Student: The target is a putative Se/S carrier protein-like domain-containing protein from Eubacteriales, possibly just one domain of it. Its sequence is: MEYYYAGVEIRSHAFILERRLKDEGIKCEITYMPRELMTDLCNLGVRFQHENLRKAIDIIRHLGLPGCKLYKEVVTPDRLYYYDIHV

The binder is an antibody Fv with a heavy chain (HC) and a light chain (LC), each numbered sequentially. It starts as: VH: QVQLVQSGAEVKKPGSSVKVSCKASGGYISHSLVSWVRQAPGQGLEWMGWIIPAYGSTNYAQKFQGRVIITADESSNTAYMELNSLKSEDTAVYYCAKTSPVRVGSVIIFDFSILQIWGQGTMVTVSS VL: DIVLTQTPLSLPVSLGDQASISCRSSQSVVDSDGNIYLHWYLQKPGQSPKLLIYKASNRESGVPDRFSGSGSGTDFTLKISRVEAEDLGVYFCSQYTDDETFTFGAGTKLELK

The predicted pose of the binder on its target:
């Protein structure tokens, strides 16, 4: 099971990103971020699945939201991993 | 850092149910494994089950299957353990415990096998 | 189900002694990637358990270097080079492997002679 999490520095930027991704046809949702992924105080981000990863990366880069970071989440029976993805 | 704070002690009659809460602060429970472990007086640790709240996934020890229900409310950052059909043998301290992530370079790992943060425990006494 | 057998169940010591506690598993607790899912917890009197050693040999943050863990496969050891009063309590080994369940050893009580 693989999800992607986009974290933001400013709470309103999570809603901007979610709306833009949905406008481009990407299924996504507002979610609580693992606090350990963020150095800032914002606890909200956007979660989406692999299906449109390349398109989502392009959208994130185009928006240029300050401090936006993308993580790949990988779940196994004994571990949960978050991989930092350059955007 | 991360703390788990459990609800207060309870005294129950045989045949009733108990629901213990476990609220996290300083970190979120959504993407971690939260485990429930009990300890009868003078005894060792006995695992009851776990939940991964973000996925709604649960697993229960065979001994408790059918009597225990573990849930979570991500919005309140709280996990719950409900034990039904209480017997005097269920008298114990009930702990919640969770994994904590470790950063290794550009990777964050939640190792589900490692219970790094423990609640203070909740004494549940079952007596007539 | 994996059974963890700890020996001894009670370990009387004097302060300053070296202490050694064994944990043996009924099956390997090493996965196909070589990760070891054997951990040690200390429960001091009146307290919750606290993680001491993870993955057989790694000290948790804040754990003094007089604690060391070793072992592989099914046979694991926790050593304390010089026991201090704060080390007294019950030591538990634990595992979590491909069956997605936790198992604890029965505990070893470290206590003064």
């Amino acid at each position: 099971m693989e999800y992607y999490y986009a974290g933001v520095e400013i709470r309103s930027h999570a809603f901007i990103l979610e709306r833009r991704l949905k406008d481009e046809g990407i299924k996504c949702e507002i979610t609580y971020m693992p606090r350990e992924l963020m150095t800032d105080l914002c606890n909200l981000g956007v979660r989406f699945q692999h299906e449109n990863l390349r398109k989502a990366i392009d959208i994130i880069r185009h928006l240029g939201l300050p401090g936006c970071k993308l993580y790949k989440e990988v779940v196994t029976p004994d571990r949960l991993y978050y991989y930092d993805i350059h955007v | 850092q991360v703390q788990l704070v459990q609800s207060g002690a309870e005294v129950k009659k045989p045949g009733s149910s108990v629901k213990v809460s476990c609220k996290a602060s300083g970190g979120y429970i959504s993407h971690s494994l939260v485990s429930w472990v009990r300890q009868a007086p003078g005894q060792g640790l006995e695992w009851m089950g776990w939940i991964i709240p973000a996925y709604g996934s649960t697993n229960y020890a065979q001994k408790f299957q059918g009597r225990v229900i573990i849930t979570a409310d991500e919005s309140s950052n709280t996990a719950y353990m409900e034990l039904n059909s209480l017997k005097s043998e269920d008298t114990a301290v009930y702990y919640c415990a969770k994994t904590s992530p470790v950063r290794v370079g550009s990777v964050i790992i939640f190792d589900f096998s490692i219970l790094q943060i423990w609640g203070q425990g909740t004494m549940v006494t079952v007596s007539s | 189900d994996i059974v963890l057998t700890q020996t001894p169940l009670s370990l009387p010591v004097s302060l300053g002694d070296q202490a050694s506690i064994s944990c043996r598993s009924s099956q390997s607790v090493v996965d196909s990637d070589g990760n070891i899912y054997l951990h040690w917890y200390l429960q001091k009197p009146g307290q919750s358990p606290k993680l001491l050693i993870y993955k057989a040999s790694n000290r948790e943050s804040g754990v003094p270097d007089r604690f060391s863990g070793s072992g592989s496969g099914t046979d694991f050891t926790l050593k304390i080079s010089r026991v201090e009063a704060e080390d007294l309590g019950v030591y538990f080994c634990s595992q979590y492997t491909d069956d997605e369940t936790f198992t604890f050893g029965a505990g070893t009580k470290l206590e003064l002679k």

Where does it sit?

Tutor: HC CDR-H3 pairs its backbone with the target's D78 to D84 stretch, mostly a strand. HC CDR-H1 lies by target P34 and R35, and the LC faces target P77, D78 and R79. Every structure here, and every gain, loss or tie, is a computed estimate rather than a measurement.

Student: What happens with HC I108->E and LC K55->R?

Tutor: HC I108 packs against target L37 and Y82, while LC K55 is near the like-charged target R79. The mutant is predicted to impair binding severely, and has no reliable pose. A carboxylate in that hydrophobic patch is a plausible cause.

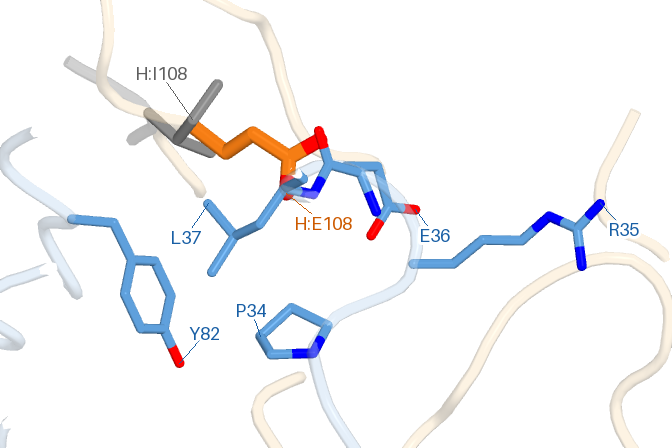
HC I108->E is overlaid on the earlier pose near target L37 and Y82, with the old side chain gray, the new one orange and target residues blue. The close-ups each come from a single predicted structure, whose polar contacts are dashed; the text follows the consensus of the predictions, so the two can differ.

Student: And HC S106->D, HC I109->L and LC Y96->L?

Tutor: HC S106 pairs its backbone with target D84, HC I109 rests on target Y81, and LC Y96 touches target D78 and hydrogen-bonds to the P77 backbone. This comes out far behind in the prediction. The model finds no convincing placement, leaving the cause open.

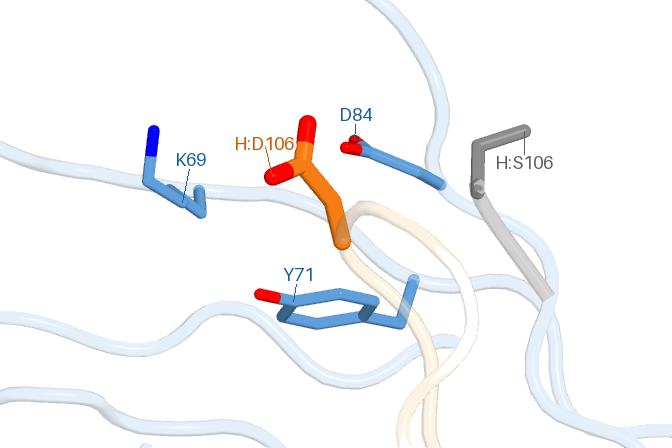
HC S106->D is overlaid on the earlier pose beside target K69, Y71 and D84.

Student: What about HC Y28->N, H31->V and Y55->K?

Tutor: These rings hydrogen-bond to target N43, Y5 and E73 respectively, and all pack against the target. Replacing them is predicted to weaken binding greatly. The pose is uncertain, but losing so much ring surface at once may be costly.

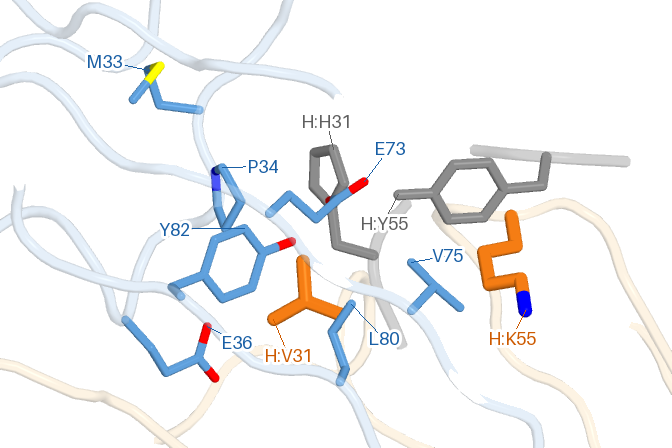
HC H31->V and Y55->K are shown with target P34, E73, V75 and Y82.

Student: Suppose we make HC S106->G, I108->L and F112->W.

Tutor: All three pair with the target backbone; HC I108 also covers target L37 and Y82, and HC F112 covers target D78, R79 and L80. The mutant outperforms in silico and becomes the best design so far. The pairing survives, HC L108 packs on target E36 and L37, and HC W112 additionally reaches target V75, although HC H31 loses target Y5 and Y82. The larger ring may help, but no mutation is isolated.

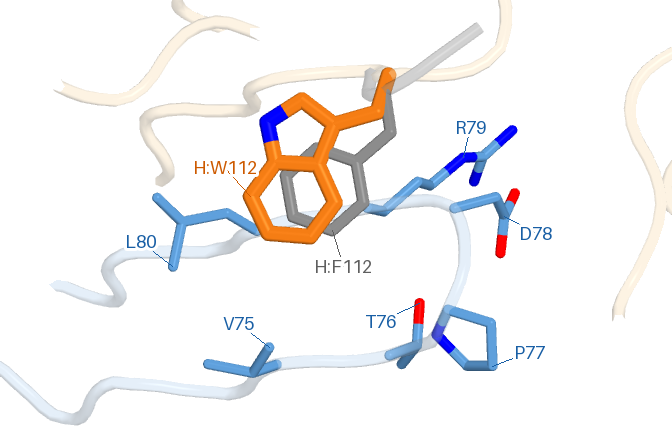
HC F112->W is shown with target V75 through L80.

Student: From there, how do HC D111->L, LC Y37->H and LC D98->N fare?

Tutor: HC D111 forms a salt bridge with target R79, LC Y37 leans on target D78, and LC D98 has no consistent contact. Together they are predicted to impair binding sharply. No dependable pose emerges, though leucine cannot keep that salt bridge.

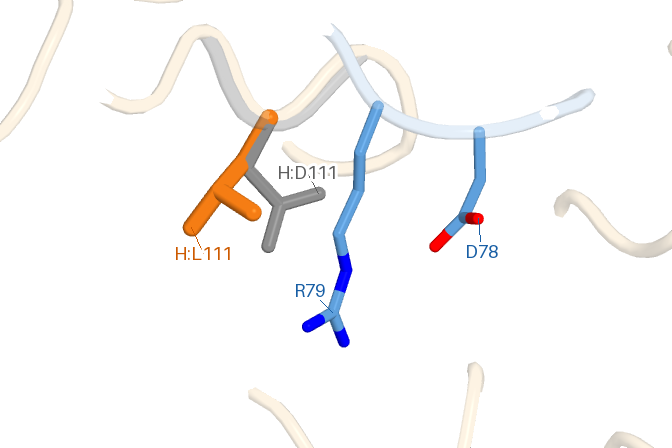
HC D111->L is shown beside target D78 and R79.

Student: What do HC W112->Y and LC E100->I do?

Tutor: HC W112 spans target V75 and D78 to L80, and LC E100 touches target P77. The pair comes out behind in the prediction. HC Y112 trades target V75 for P77, LC I100 still touches P77, and HC Y28 loses target E36. These small shifts don't clearly explain the drop.

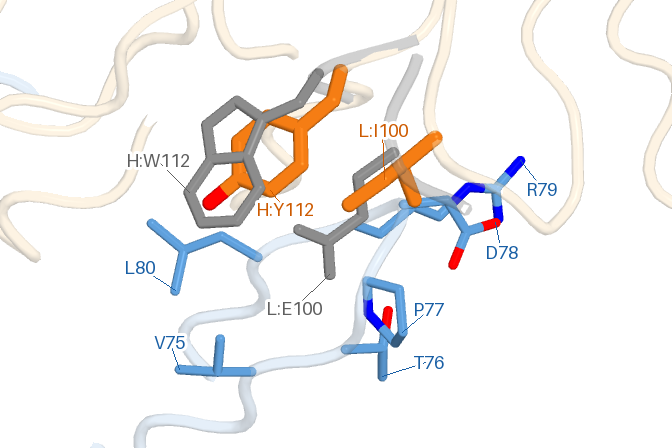
HC W112->Y and LC E100->I are shown around target V75 through L80.

Student: How about HC V107->T with LC K55->I and E100->W?

Tutor: HC V107 lies against target Y81 and Y83, LC K55 near target R79, and LC E100 on target P77. The mutant underperforms badly in silico, with no trustworthy pose. Threonine's hydroxyl may suit those aromatic neighbors poorly.

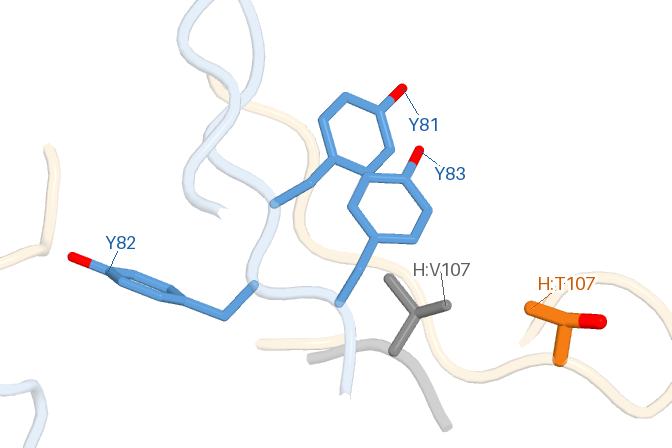
HC V107->T is overlaid on the earlier pose by target Y81, Y82 and Y83.

Student: And HC L108->M, HC D111->H and LC Y37->K?

Tutor: The originals contact target E36 and L37, R79, and D78, respectively. A large weakening of binding is predicted. HC M108 keeps only its backbone bond to target Y82, HC H111 touches target R79 without a salt bridge, and LC K37 only grazes target D78. HC W112 also loses target V75. The lost packing and charge pairing probably both matter.

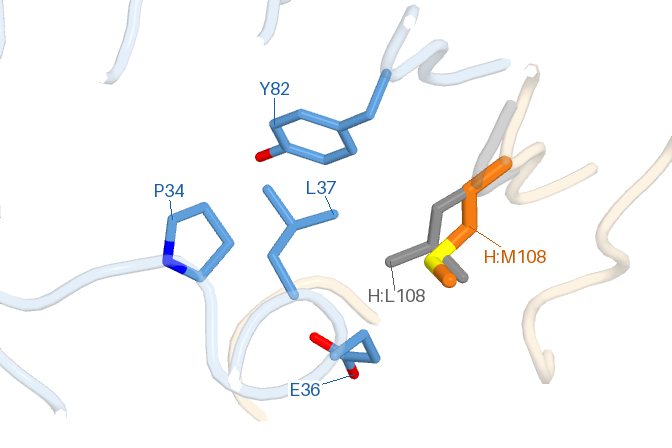
HC L108->M is shown with target P34, E36, L37 and Y82.

Student: What follows from HC F110->Y, HC W112->Q and LC Y96->L?

Tutor: HC F110 nestles against target E36, L80 and Y82, HC W112 covers the target's V75 to L80 turn, and LC Y96 meets target P77 and D78. The prediction puts this far behind, without a credible pose. Making both HC side chains more polar may spoil their packing around target L80.

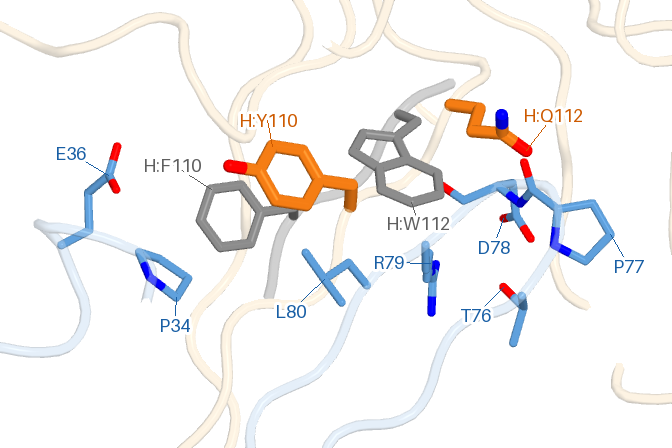
HC F110->Y and W112->Q are overlaid on the earlier pose near target E36, D78, R79 and L80.

Student: Consider HC G106->F, L108->R and S113->G.

Tutor: HC G106 pairs with target D84, HC L108 packs against target E36 and L37, and HC S113 brushes target D78. These are predicted to impair binding heavily, and the placement is unreliable. As with glutamate, a charge at HC 108 is a reasonable suspect.

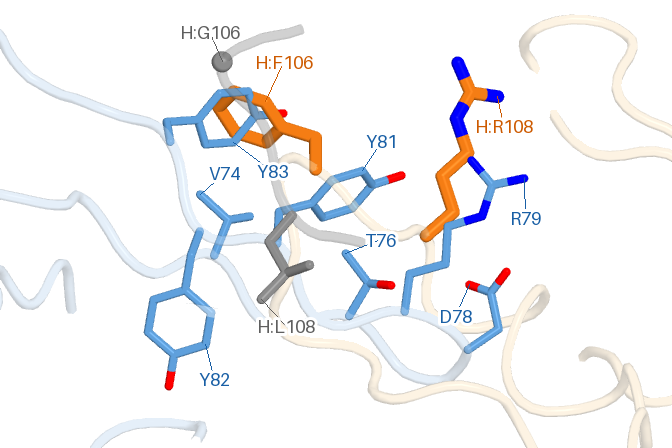
HC G106->F and L108->R are overlaid on the earlier pose with target R79, Y81, Y82 and Y83.

Student: What about HC H31->R, HC L33->R and LC N35->D?

Tutor: HC H31 touches target P34 and L80, HC L33 has no lasting contact, and LC N35 skims target R79. The mutant is predicted to strengthen binding and is now the best design so far. HC R31 hydrogen-bonds to target Y5, Y82 and E36 and packs broadly, while HC R33 reaches the target P77 backbone. LC D35 forms a salt bridge with target R79, despite nearby D78. Any of these could contribute.

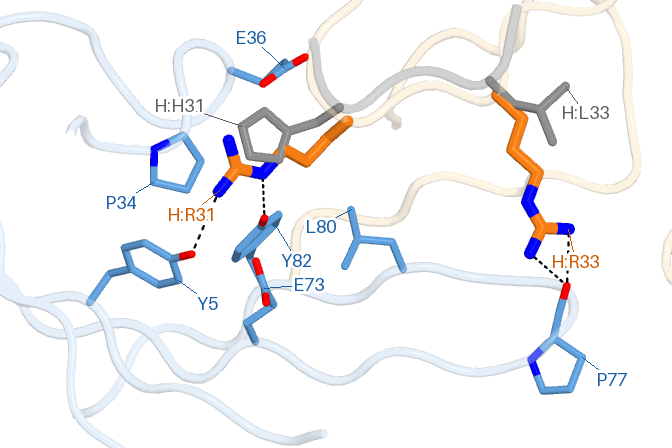
HC H31->R and L33->R are shown with target Y5, E36, P77 and Y82.

Student: Building on that, what do HC S30->G, V107->T and I109->V do?

Tutor: HC S30 grazes target E36, HC V107 sits on target Y81 and Y83, and HC I109 on Y81. In silico, the mutant underperforms by a wide margin. HC G30 loses its faint contact, but the other two keep theirs and HC V109 adds target R79. The contacts don't account for it, though V107->T again accompanies a large loss.

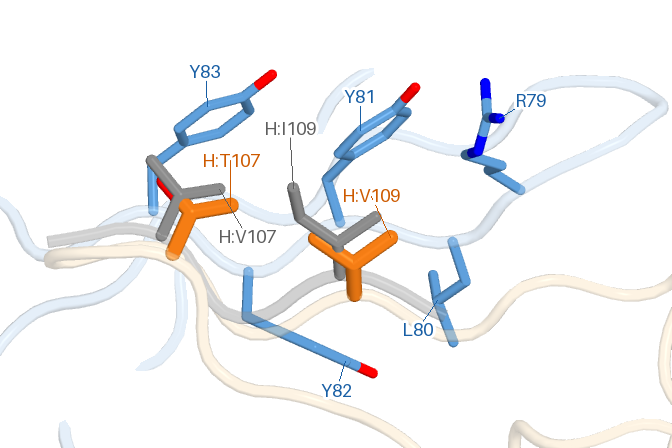
HC V107->T and I109->V are shown along target R79 through Y83.

Student: And HC Y28->F, HC W112->Y and LC Y37->N?

Tutor: HC Y28 lies on target R35 and E36, HC W112 reaches target V75, and LC Y37 hydrogen-bonds to target D78. Predicted binding is about unchanged, so we keep the previous design. HC F28 packs as before, HC Y112 loses V75 but holds target D78 to L80, and LC N37 hardly meets D78. Tyrosine at HC 112 thus seems tolerable in some settings.

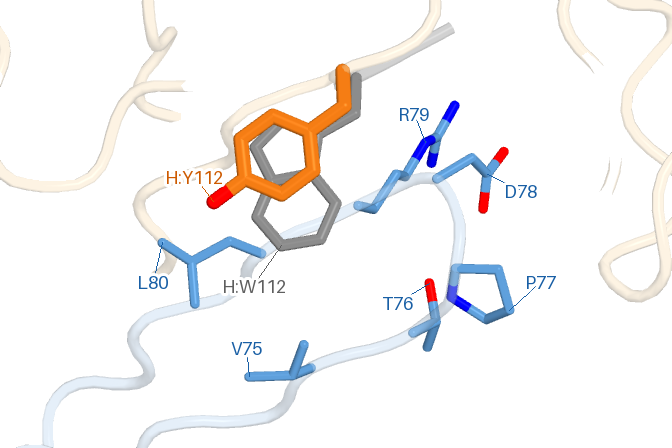
HC W112->Y is shown beside target V75 through L80.

Student: How do HC G106->R and LC Y37->K compare?

Tutor: HC G106 has only its backbone bond to target D84, and LC Y37 packs on and hydrogen-bonds to target D78. The prediction is roughly a tie, and neither is kept. HC R106 adds packing on D84, and LC K37 forms a salt bridge with D78, perhaps just replacing what tyrosine supplies.

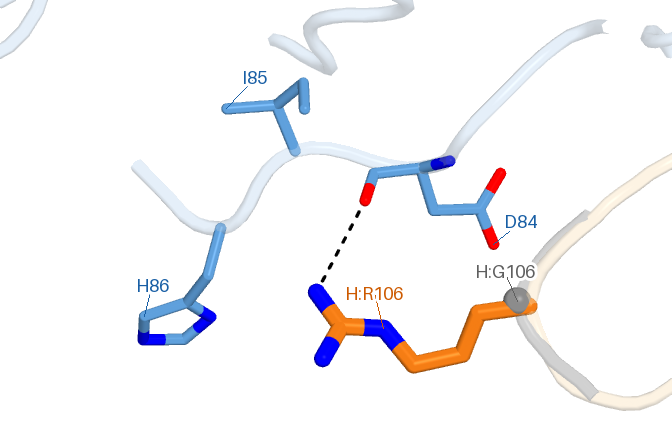
HC G106->R is shown with target D84, I85 and H86.

Student: What of HC R31->K with LC K55->R and Y96->D?

Tutor: HC R31 engages target Y5, P34, E36, L80 and Y82. LC K55 is near target R79, and LC Y96 holds target P77 and D78. This is predicted to weaken binding. HC K31 gains a salt bridge to target E73 but loses Y5, P34 and E36; LC R55 bridges to D78, and LC D96 loses contact. The new charge pairs apparently don't repay those losses.

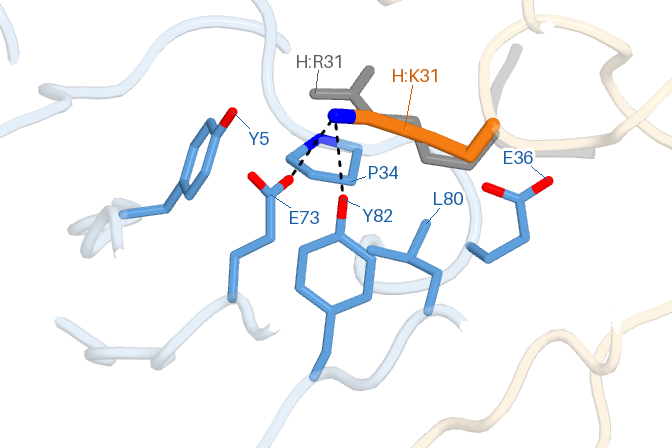
HC R31->K is shown among target Y5, E36, E73 and Y82.

Student: Take HC V107->L, I109->V and F110->Q.

Tutor: The first two rest on target Y81, HC V107 also on Y83, and HC F110 on target E36, L80 and Y82. The mutant comes out far behind in the prediction, with no settled pose. Polar glutamine may be a poor partner for L80.

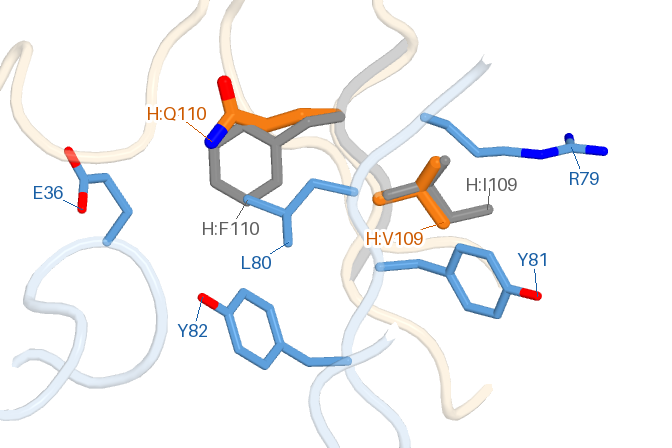
HC F110->Q and I109->V are shown with target E36, L80, Y81 and Y82.

Student: What happens with HC F110->I and LC Y96->K?

Tutor: HC F110 packs against target E36, L80 and Y82, while LC Y96 touches target D78 and bonds to the P77 backbone. The pair is predicted to improve binding, giving a new best design so far. HC I110 lets go of Y82 but keeps E36 and L80, and LC K96 forms a salt bridge with D78. Like-charge encounters of HC D111 and LC D35 with D78 disappear. Better charge matching may be the reason, though the mutations aren't separated.

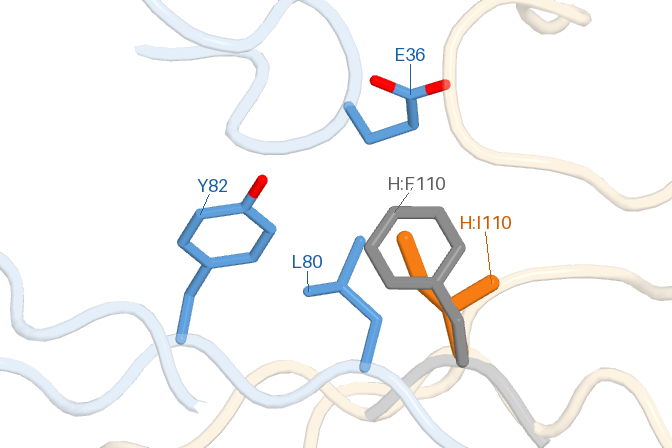
HC F110->I is shown with target E36, L80 and Y82.

Student: And on that design, HC G106->D and LC Y37->S?

Tutor: HC G106 pairs with target D84, and LC Y37 hydrogen-bonds to target D78. The two designs are about level in silico, so neither mutation is kept. HC D106 retains the backbone bond despite the like charge. LC S37 loses contact, while LC D31 gains a salt bridge to target R79, possibly compensating.

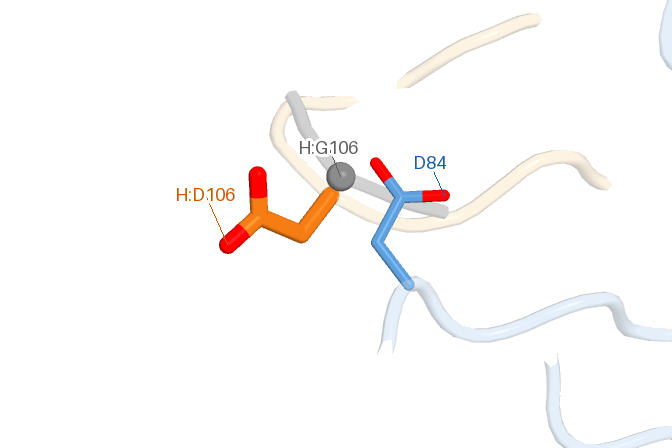
HC G106->D is shown beside target D84.

Student: Which design is best overall?

Tutor: The one carrying HC H31->R, L33->R, S106->G, I108->L, F110->I and F112->W, with LC N35->D and Y96->K. It comes out far ahead of the start in the prediction, with a confidently modelled interface: VH: QVQLVQSGAEVKKPGSSVKVSCKASGGYISRSRVSWVRQAPGQGLEWMGWIIPAYGSTNYAQKFQGRVIITADESSNTAYMELNSLKSEDTAVYYCAKTSPVRVGGVLIIDWSILQIWGQGTMVTVSS VL: DIVLTQTPLSLPVSLGDQASISCRSSQSVVDSDGDIYLHWYLQKPGQSPKLLIYKASNRESGVPDRFSGSGSGTDFTLKISRVEAEDLGVYFCSQKTDDETFTFGAGTKLELK

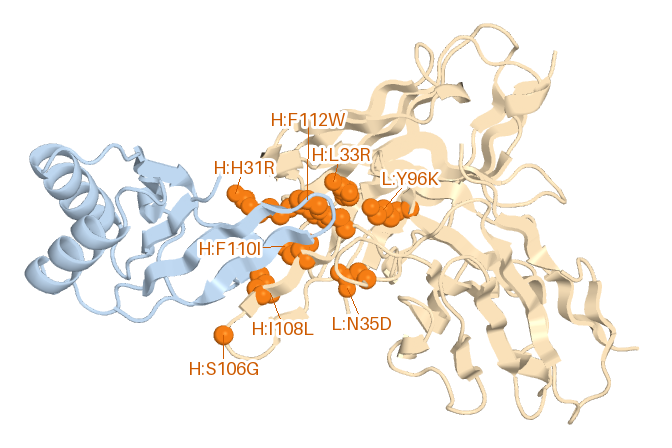
The whole final complex is shown with the target pale blue, the binder pale orange and side chains that differ from the start as orange spheres.

Student: So what does this target want from a binder?

Tutor: The predictions favor backbone pairing of HC 106, 108, 110 and 112 with target D84, Y82, L80 and D78. Along that strand they favor hydrophobic side chains: valine at HC 107 and isoleucine at 109 against target Y83 and Y81, leucine at 108 by L37, isoleucine at 110 on L80, and a large aromatic at 112.

Around it, they favor arginines at HC 31 and 33 as hydrogen-bond donors, lysine at LC 96 facing target D78, and aspartates at LC 35 and HC 111 by target R79. HC 106 and LC 37 appear tolerant. The predictions argue against charge at HC 108, polar residues at HC 107 or 110, and stripping the rings from HC 28, 31 and 55 together. Since mutations come in groups, each single-position preference remains an inference.